The target is the crossover junction endodeoxyribonuclease of Sulfolobus islandicus rod-shaped virus 1.

Target sequence: MNIRQSGKYYEYKTLEILEKNGFKALRIPVSGTGKQALPDLIATKNNTIYPIEVKSTSKDVVTVRNFQIEKLFKFCEIFNFCECHPLVTVYYKKYKIVIVYELSQDVRTKEKIKFKYGINS

Starting antibody Fv, numbered sequentially along each chain: VH: QVQLQQSGPRLVRPSQTLSLTCAISGDSVSNSVAGWSWIRQSPSRGLEWLGRTYYISRWYNDYAVSVKSRITVNPDTSRNQFTLQLNSVTPEDTALYYCARDRNNNKSPIAKYWGQGTLVTVSS VL: QSALTQPASVSGSPGQSITISCTGTSSDPRGIDDVTWYQQHPDKAPKVLLYYGFIHPSGVSSRFSGSKSGNTASLTISGLQAEDQADYHCSSRDSSDEWVFGGGTKLTVL

Co-folded model of the target and the binder:
């Protein structure tokens, strides 16, 4: 309830959605400050690990750069004994909706990807 | 890139065995994170999961109750494929048959990769 | 008889939003907790649109969204387009861990 920074607020909103949908999840504080790439959140369900990058935007689109994508896939490489599927969650402020996107291996070669709400992908 | 290619006869006589093969490229049939399923589709019953095979330290099978007495799904690691055998077929087994790769250990039936489908007719 | 009930058909005009329902039985309401939605165009295999009721696989438009209320899962398609004309199937595992599919919904774009 005492949310003072917009980044933390959207991370907690994402945790709430995940927990309501049967995930066990937690936030990784200071995930972007070290040389080791850490996701914003980690969640589990059905013997699967989900490293998560949380984004918010006041526009219809958000751009996620390769570094942010790669850190999720690199995190998954630690868990070679189970399934691990990176996610990007986007809170579109204009529409007050969260969309959860699963990343595929083919996006790892891209310098950036865009997540646009509405008529295109 | 996972791709599934189906093969097998399209016409089967009643009381015979329906046999279909699904060849896998871009993955291994013994991949422990995958399950290998057969699903069929008909106008009267819609989509119908039949059964699967998967490998976790050993081979397992799960079969739908409706066909459990007649079905066998076998992996073939040397050819990287899996097969469907459905015994004692009747015209009610006429359907479009698909193979699919699902996510093993998942309670949600997530099948991202499907074969092209094989319409099998059971008729005299 | 399917454990998941869908309307046989729905229709909408381009630009509208439509919703397709998937209702489980009252005796096993958890049957819709982790629904997978499939889209199937004519002569093609089903394609995953959403899993766990709300997660988008790579390449699936944000125009597709999922929700749940009581014993009913819903697929909403916003900004309806001609290419959305297809059959839509919900799927889950029942209490015996068998894959089950709803009867399917034919969406017509007018």
């Amino acid at each position: 309830m005492n949310i003072r920074q917009s980044g933390k607020y959207y991370e907690y909103k994402t945790l709430e959605i995940l927990e309501k949908n049967g995930f066990k999840a937690l936030r990784i504080p200071v995930s972007g400050t070290g040389k080791q790439a850490l996701p914003d959140l980690i969640a589990t369900k059905n013997n699967t690990i989900y490293p998560i990058e949380v984004k918010s935007t006041s526009k219809d689109v958000v751009t996620v750069r390769n570094f942010q994508i790669e850190k999720l896939f690199k995190f998954c490489e630690i868990f070679n004994f189970c399934e691990c599927h990176p996610l990007v969650t986007v809170y579109y402020k204009k529409y007050k909706i969260v969309i959860v996107y699963e990343l595929s291996q083919d996006v790892r070669t891209k310098e950036k990807i865009k997540f646009k709400y509405g008529i295109n992908s | 890139q996972v791709q599934l290619q189906q093969s097998g006869p399209r016409l089967v006589r009643p009381s015979q065995t329906l046999s279909l093969t699904c060849a896998i490229s871009g993955d291994s049939v013994s991949n422990s994170v995958a399950g290998w399923s057969w699903i069929r589709q008909s106008p009267s019953r819609g989509l119908e999961w039949l059964g699967r095979t998967y490998y976790i330290s050993r081979w397992y099978n799960d079969y739908a109750v409706s066909v459990k007495s007649r079905i066998t799904v076998n992996p073939d690691t040397s050819r990287n494929q899996f097969t469907l055998q459905l015994n004692s077929v009747t015209p009610e087994d006429t359907a479009l048959y698909y193979c699919a790769r699902d996510r093993n250990n998942n309670k949600s039936p997530i099948a991202k990769y499907w074969g092209q489908g094989t319409l099998v007719t059971v008729s005299s | 008889q399917s454990a998941l009930t869908q309307p046989a058909s729905v229709s909408g005009s381009p630009g509208q939003s439509i919703t397709i329902s998937c209702t489980g039985t009252s005796s096993d309401p958890r049957g819709i907790d982790d629904v997978t939605w499939y889209q199937q165009h004519p002569d093609k295999a089903p394609k995953v649109l959403l899993y766990y009721g709300f997660i988008h696989p790579s390449g699936v438009s944000s125009r597709f969204s999922g929700s749940k209320s009581g014993n009913t899962a819903s697929l909403t398609i916003s900004g309806l387009q001609a290419e959305d004309q297809a059959d839509y199937h919900c799927s889950s595992r029942d209490s015996s861990d068998e894959w089950v599919f709803g009867g399917g919904t034919k969406l017509t774009v007018l």

All structures and binding effects here are computed, not measured.

With light-chain His56 to Glu and Pro57 to His, the predicted interaction is badly undermined. His56 lies against target Ile99 and Tyr101 and pairs its backbone with target Val100 and Glu102, while Pro57 only grazes Glu102. The variant cannot be placed reliably. Disrupted backbone pairing is plausible, but the two swaps cannot be separated.

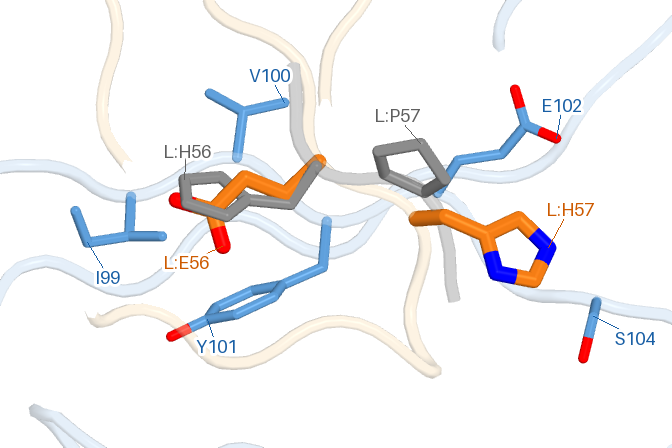
Light-chain His56 to Glu and Pro57 to His near target Ile99 through Glu102, with old side chains gray, new ones orange and target residues blue. The close-ups each come from a single predicted structure, whose polar contacts are dashed; the text counts only contacts that most of the models share.

Heavy-chain Gly35 to Ala and Arg103 to Gly are predicted to leave binding about unchanged, so the starting design stays. Arg103 gives up a salt bridge to target Glu102 and packing against His85, but its loop gains hydrogen bonds to target Glu83 and Asn46, which may compensate. Position 35 has no stable contact either way.

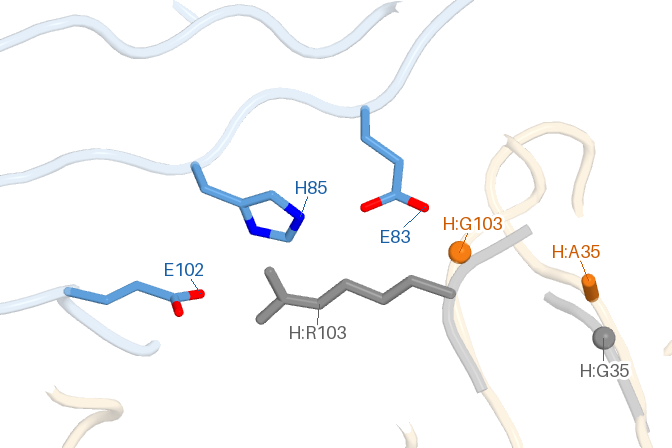
Heavy-chain Arg103 to Gly and Gly35 to Ala, with target Glu83, His85 and Glu102.

Heavy-chain Arg103 to Thr, together with light-chain Asp34 to Trp, Ile55 to Phe and Pro57 to Glu, greatly weakens modelled binding. No convincing complex forms. Trp cannot replace the salt bridge from Asp34 to target Lys45, and Phe may be too bulky where Ile55 meets target Val100, though any of the four swaps could contribute.

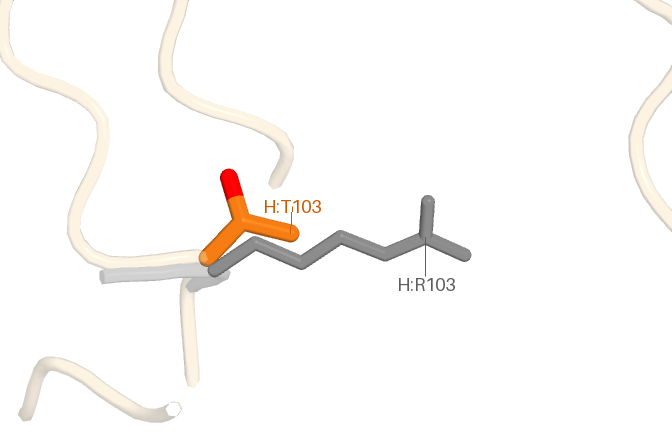
Heavy-chain Arg103 to Thr, with the old binder laid onto the new pose.

For the variant with heavy-chain Gly35 to Ala, Arg103 to Gly, Asn106 to Lys and Lys107 to Arg, predicted binding stays much the same, and nothing is kept. Position 106 loses its hydrogen bond to target Asn46, while Arg107 rests against that residue as Lys did. A new salt bridge from heavy-chain Arg101 to target Glu83 may offset the losses.

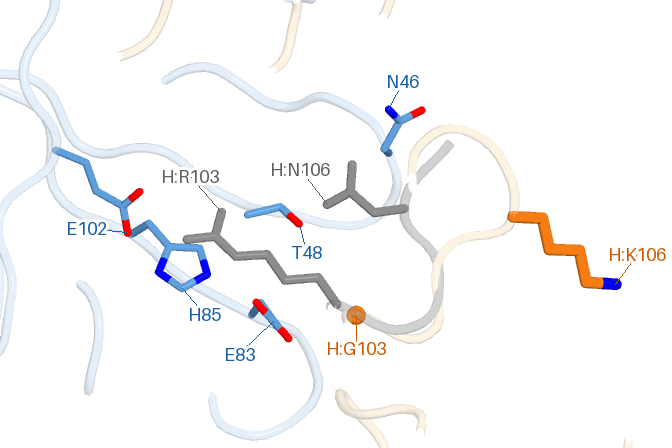
Heavy-chain Arg103 to Gly and Asn106 to Lys, with target Asn46, Glu83, His85 and Glu102.

The variant with heavy-chain Val33 to Arg and light-chain Phe54 to Thr has lower predicted affinity than the starting design. Arg33 adds a salt bridge to target Glu83, but Thr54 reaches only target Asn21, where the ring also covered Phe23 and Val100. The lost hydrophobic packing probably outweighs the new charge pair.

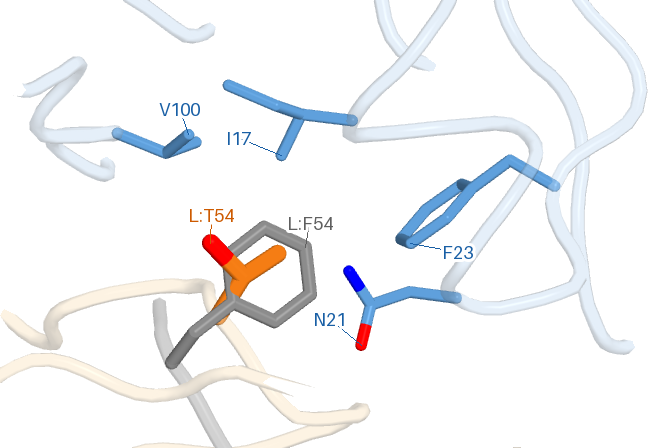
Light-chain Phe54 to Thr, with target Ile17, Asn21, Phe23 and Val100.

For heavy-chain Arg103 to Lys and Asn106 to Tyr, the prediction is a loss of affinity. Position 103 trades target Glu102 and His85 for Glu83, Thr48 and Tyr50. Tyr106 merely brushes target Asn47, without the old hydrogen bond to Asn46. The new contacts apparently do not repay the lost ones.

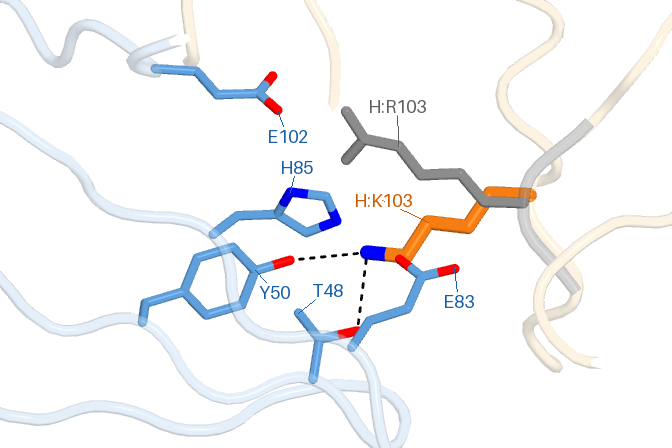
Heavy-chain Arg103 to Lys, with target Thr48, Tyr50, Glu83, His85 and Glu102.

With heavy-chain Asn105 to Ser, the predicted interaction is reinforced, and this becomes the best design so far. Asn skims target Asn46 and Asn47; Ser also comes near Thr48 and Glu83, and heavy-chain Val33 gains packing against target Cys82. The smaller side chain may let the loop settle closer, although such light contacts explain little.

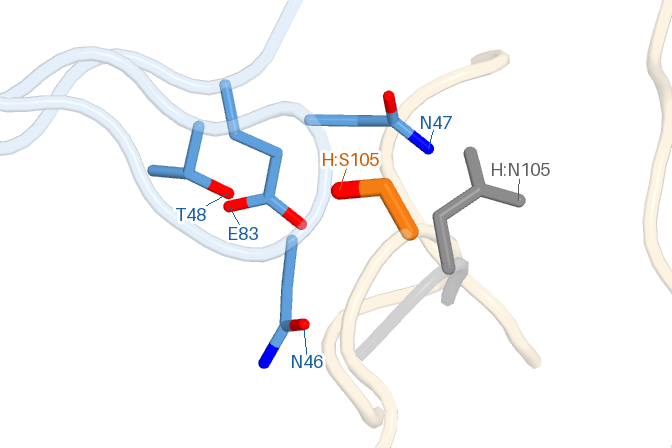
Heavy-chain Asn105 to Ser, with target Asn46, Asn47, Thr48 and Glu83.

On that background, heavy-chain Lys112 to Arg is predicted to weaken binding. Both side chains form a salt bridge with target Glu102. The loop gains contacts elsewhere, while light-chain Tyr52 loses its hydrogen bond to target Tyr50, so the contacts give no clear reason for the decline.

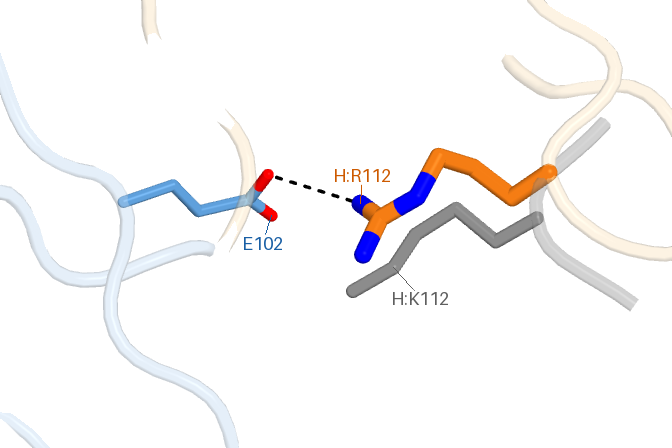
Heavy-chain Lys112 to Arg, with target Glu102.

Swapping light-chain His56 to Trp sharply weakens computed binding. This single swap leaves no trustworthy pose. The larger ring probably cannot fit against target Ile99 and Tyr101 while the backbones stay paired. Together with the Glu variant, this suggests a specific preference for His.

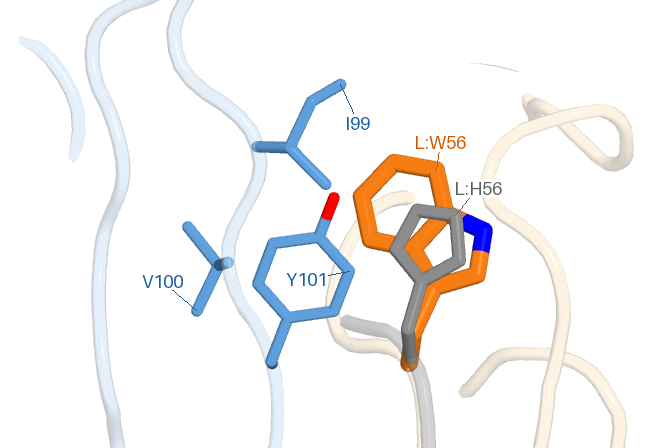
Light-chain His56 to Trp, with target Ile99, Val100 and Tyr101.

For the light-chain Ile55 to Asn variant, binding is expected to deteriorate severely. Ile55 sits against target Val100, and with Asn the complex is no longer well defined. An amide is similar in size but costly to bury, so this spot seems to need a nonpolar side chain.

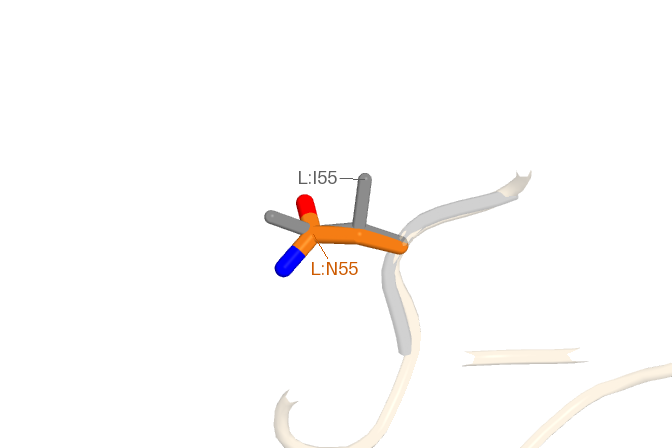
Light-chain Ile55 to Asn, with the old binder laid onto the new pose.

A variant combining heavy-chain Val33 to Met, Asn104 to Arg and Lys112 to Asn with light-chain Ile55 to Leu has predicted affinity similar to the best design so far, and is not kept. Met33 extends to target Phe81, and Leu55 holds target Val100 while adding Leu87. This packing may balance the loss of position 104's backbone hydrogen bond to target Glu83 and position 112's salt bridge to Glu102.

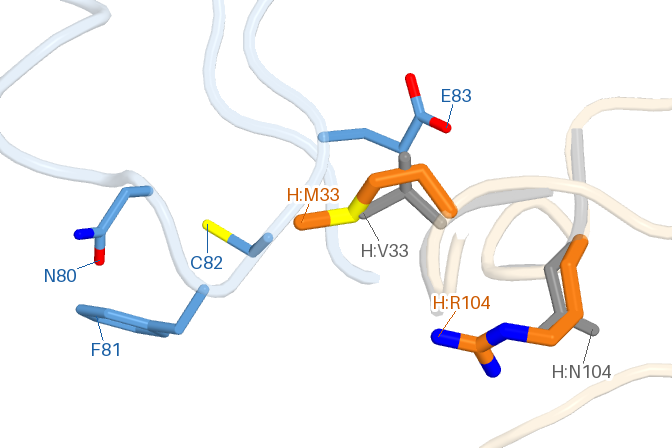
Heavy-chain Val33 to Met and Asn104 to Arg, with target Asn80 through Glu83.

For heavy-chain Lys112 to Arg with light-chain Pro57 to Ala, the predicted outcome is a gain of affinity, and both swaps are carried forward. Arg112 now bridges target Glu83 and Glu102 and both packs against and hydrogen-bonds to His85, as heavy-chain Arg103 releases the latter two. Ala57, like Pro, hardly meets target Glu102. Yet Arg112 alone was unfavorable, so Ala57 makes the difference here, perhaps by relaxing the backbone enough for the antibody to reseat.

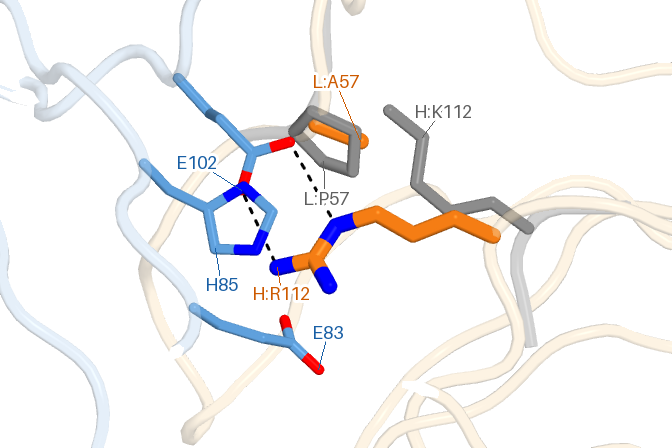
Heavy-chain Lys112 to Arg and light-chain Pro57 to Ala, with target Glu83, His85 and Glu102.

With heavy-chain Asn106 to Lys and light-chain Ile32 to Met, Ala57 to Pro and Trp99 to Leu, the modelled interaction is strongly undermined. None of these positions makes a substantial contact before or after, but heavy-chain Arg112 loses target Glu83 and His85. That fits the idea that Pro57 hinders the arginine indirectly, though the other swaps may share the blame.

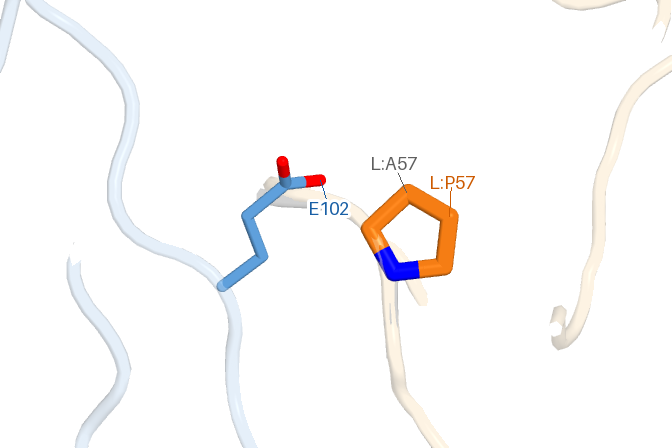
Light-chain Ala57 to Pro, with target Glu102.

Heavy-chain Arg103 to Lys and light-chain Asp34 to His are predicted to weaken binding. Lys103 keeps the packing against target Glu83 and adds a hydrogen bond to Thr48. However, His34 lacks the negative charge that paired with target Lys45, and heavy-chain Arg112 loses its bridge to target Glu83. These broken charge pairs are the likely cost.

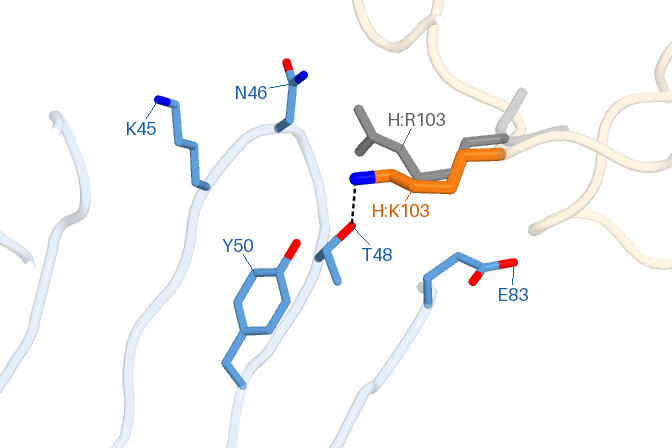
Heavy-chain Arg103 to Lys, with target Lys45, Thr48, Tyr50 and Glu83.

Heavy-chain Arg103 to Gly and Lys107 to Arg, with light-chain Asp34 to Tyr and Arg93 to Tyr, weaken computed binding. Arg107 and Tyr34 both engage target Asn46, Gly103 scarcely reaches target Glu83, and position 93 stays out of contact. Again the salt bridge to target Lys45 is gone, which suggests it matters, although no variant isolates it.

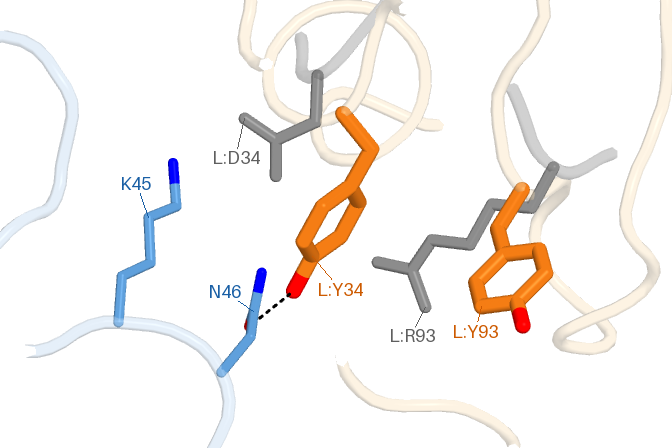
Light-chain Asp34 to Tyr and Arg93 to Tyr, with target Lys45 and Asn46.

For the variant with heavy-chain Ile56 to Lys, Arg103 to Gly and Asn106 to Lys plus light-chain Trp99 to Met, binding is expected to improve, and all four swaps are kept. Gly103 largely gives up target Glu83, and the other three positions have no lasting contact. Heavy-chain Lys107 gains a backbone hydrogen bond to target Asn46, perhaps through a more flexible loop, but no single swap can take the credit.

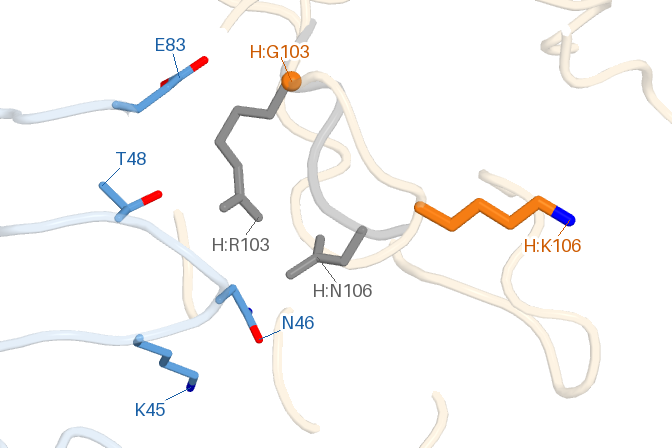
Heavy-chain Arg103 to Gly and Asn106 to Lys, with target Lys45, Asn46, Thr48 and Glu83.

The variant with heavy-chain Gly103 to Lys and light-chain Asp34 to Glu, Phe54 to Tyr and Ser58 to His has far lower predicted affinity than the best design so far. Lys103 reaches target Thr48 and Glu83, and Glu34 retains the bridge to target Lys45. But Tyr54 loses target Phe23, and His58 loses target Leu103 and the Ser104 backbone while gaining Asp106. Larger side chains may unseat this light-chain loop, whose Ile55 also leaves target Leu87.

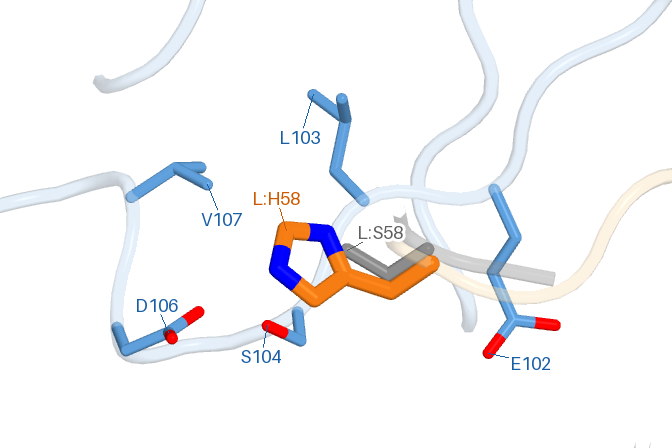
Light-chain Ser58 to His, with target Leu103, Ser104 and Asp106.

For heavy-chain Lys107 to Arg and light-chain Phe54 to Ser, the prediction is a large loss of affinity. Arg107 preserves the backbone hydrogen bond to target Asn46. Ser54 abandons target Asn21 and Phe23 and only grazes Val100, while neighboring light-chain Ile55 and Ser58 also shed contacts. As with Thr54, the missing ring is the likelier cause.

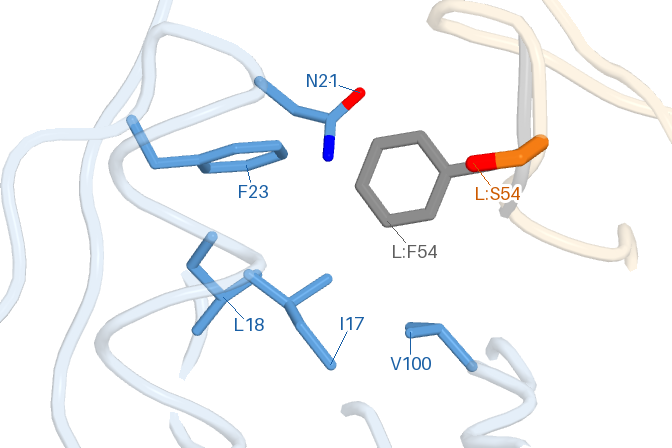
Light-chain Phe54 to Ser, with target Ile17, Leu18, Asn21, Phe23 and Val100.

The best design overall carries heavy-chain Ile56 to Lys, Arg103 to Gly, Asn105 to Ser, Asn106 to Lys and Lys112 to Arg, with light-chain Pro57 to Ala and Trp99 to Met. It is predicted to bind far better than the starting design, through a confidently modelled interface.

Its sequence: VH: QVQLQQSGPRLVRPSQTLSLTCAISGDSVSNSVAGWSWIRQSPSRGLEWLGRTYYKSRWYNDYAVSVKSRITVNPDTSRNQFTLQLNSVTPEDTALYYCARDGNSKKSPIARYWGQGTLVTVSS VL: QSALTQPASVSGSPGQSITISCTGTSSDPRGIDDVTWYQQHPDKAPKVLLYYGFIHASGVSSRFSGSKSGNTASLTISGLQAEDQADYHCSSRDSSDEMVFGGGTKLTVL

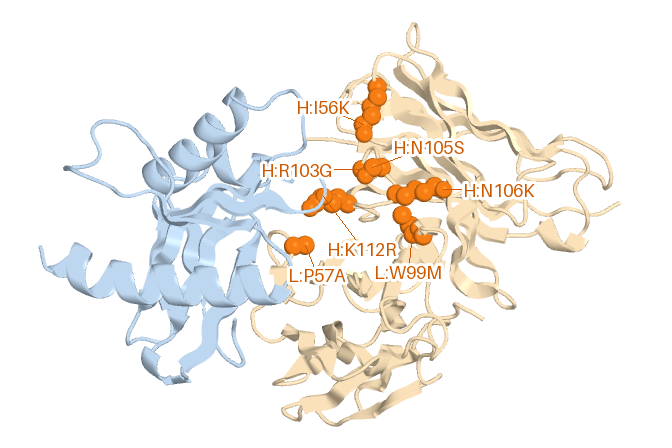
The whole final complex, target pale blue and binder pale orange, with side chains that differ from the start as orange spheres.

The predictions favor a binder built around the second light-chain CDR. They favor Phe54 and an aliphatic residue at 55 over the hydrophobic patch of target Phe23, Leu87 and Val100, and His56 pairing backbones with the target strand at Val100 and Glu102. A small Ser58 suits target Leu103 and Ser104. Nearby, light-chain Asp34 supplies an acid for target Lys45, light-chain Tyr51 and Tyr52 hydrogen-bond to target Glu102 and Asn46, and light-chain Ser61 and Ser62 hold the target's C-terminal stretch.

They also favor heavy-chain Arg112 spanning target Glu83, His85 and Glu102, provided light-chain Ala57 accompanies it. Small side chains suit heavy-chain 105 and, less certainly, 103. They disfavor small or polar replacements for light-chain Phe54, a polar residue at light-chain 55, bulk or negative charge at light-chain 56, and giving up the salt bridge to target Lys45.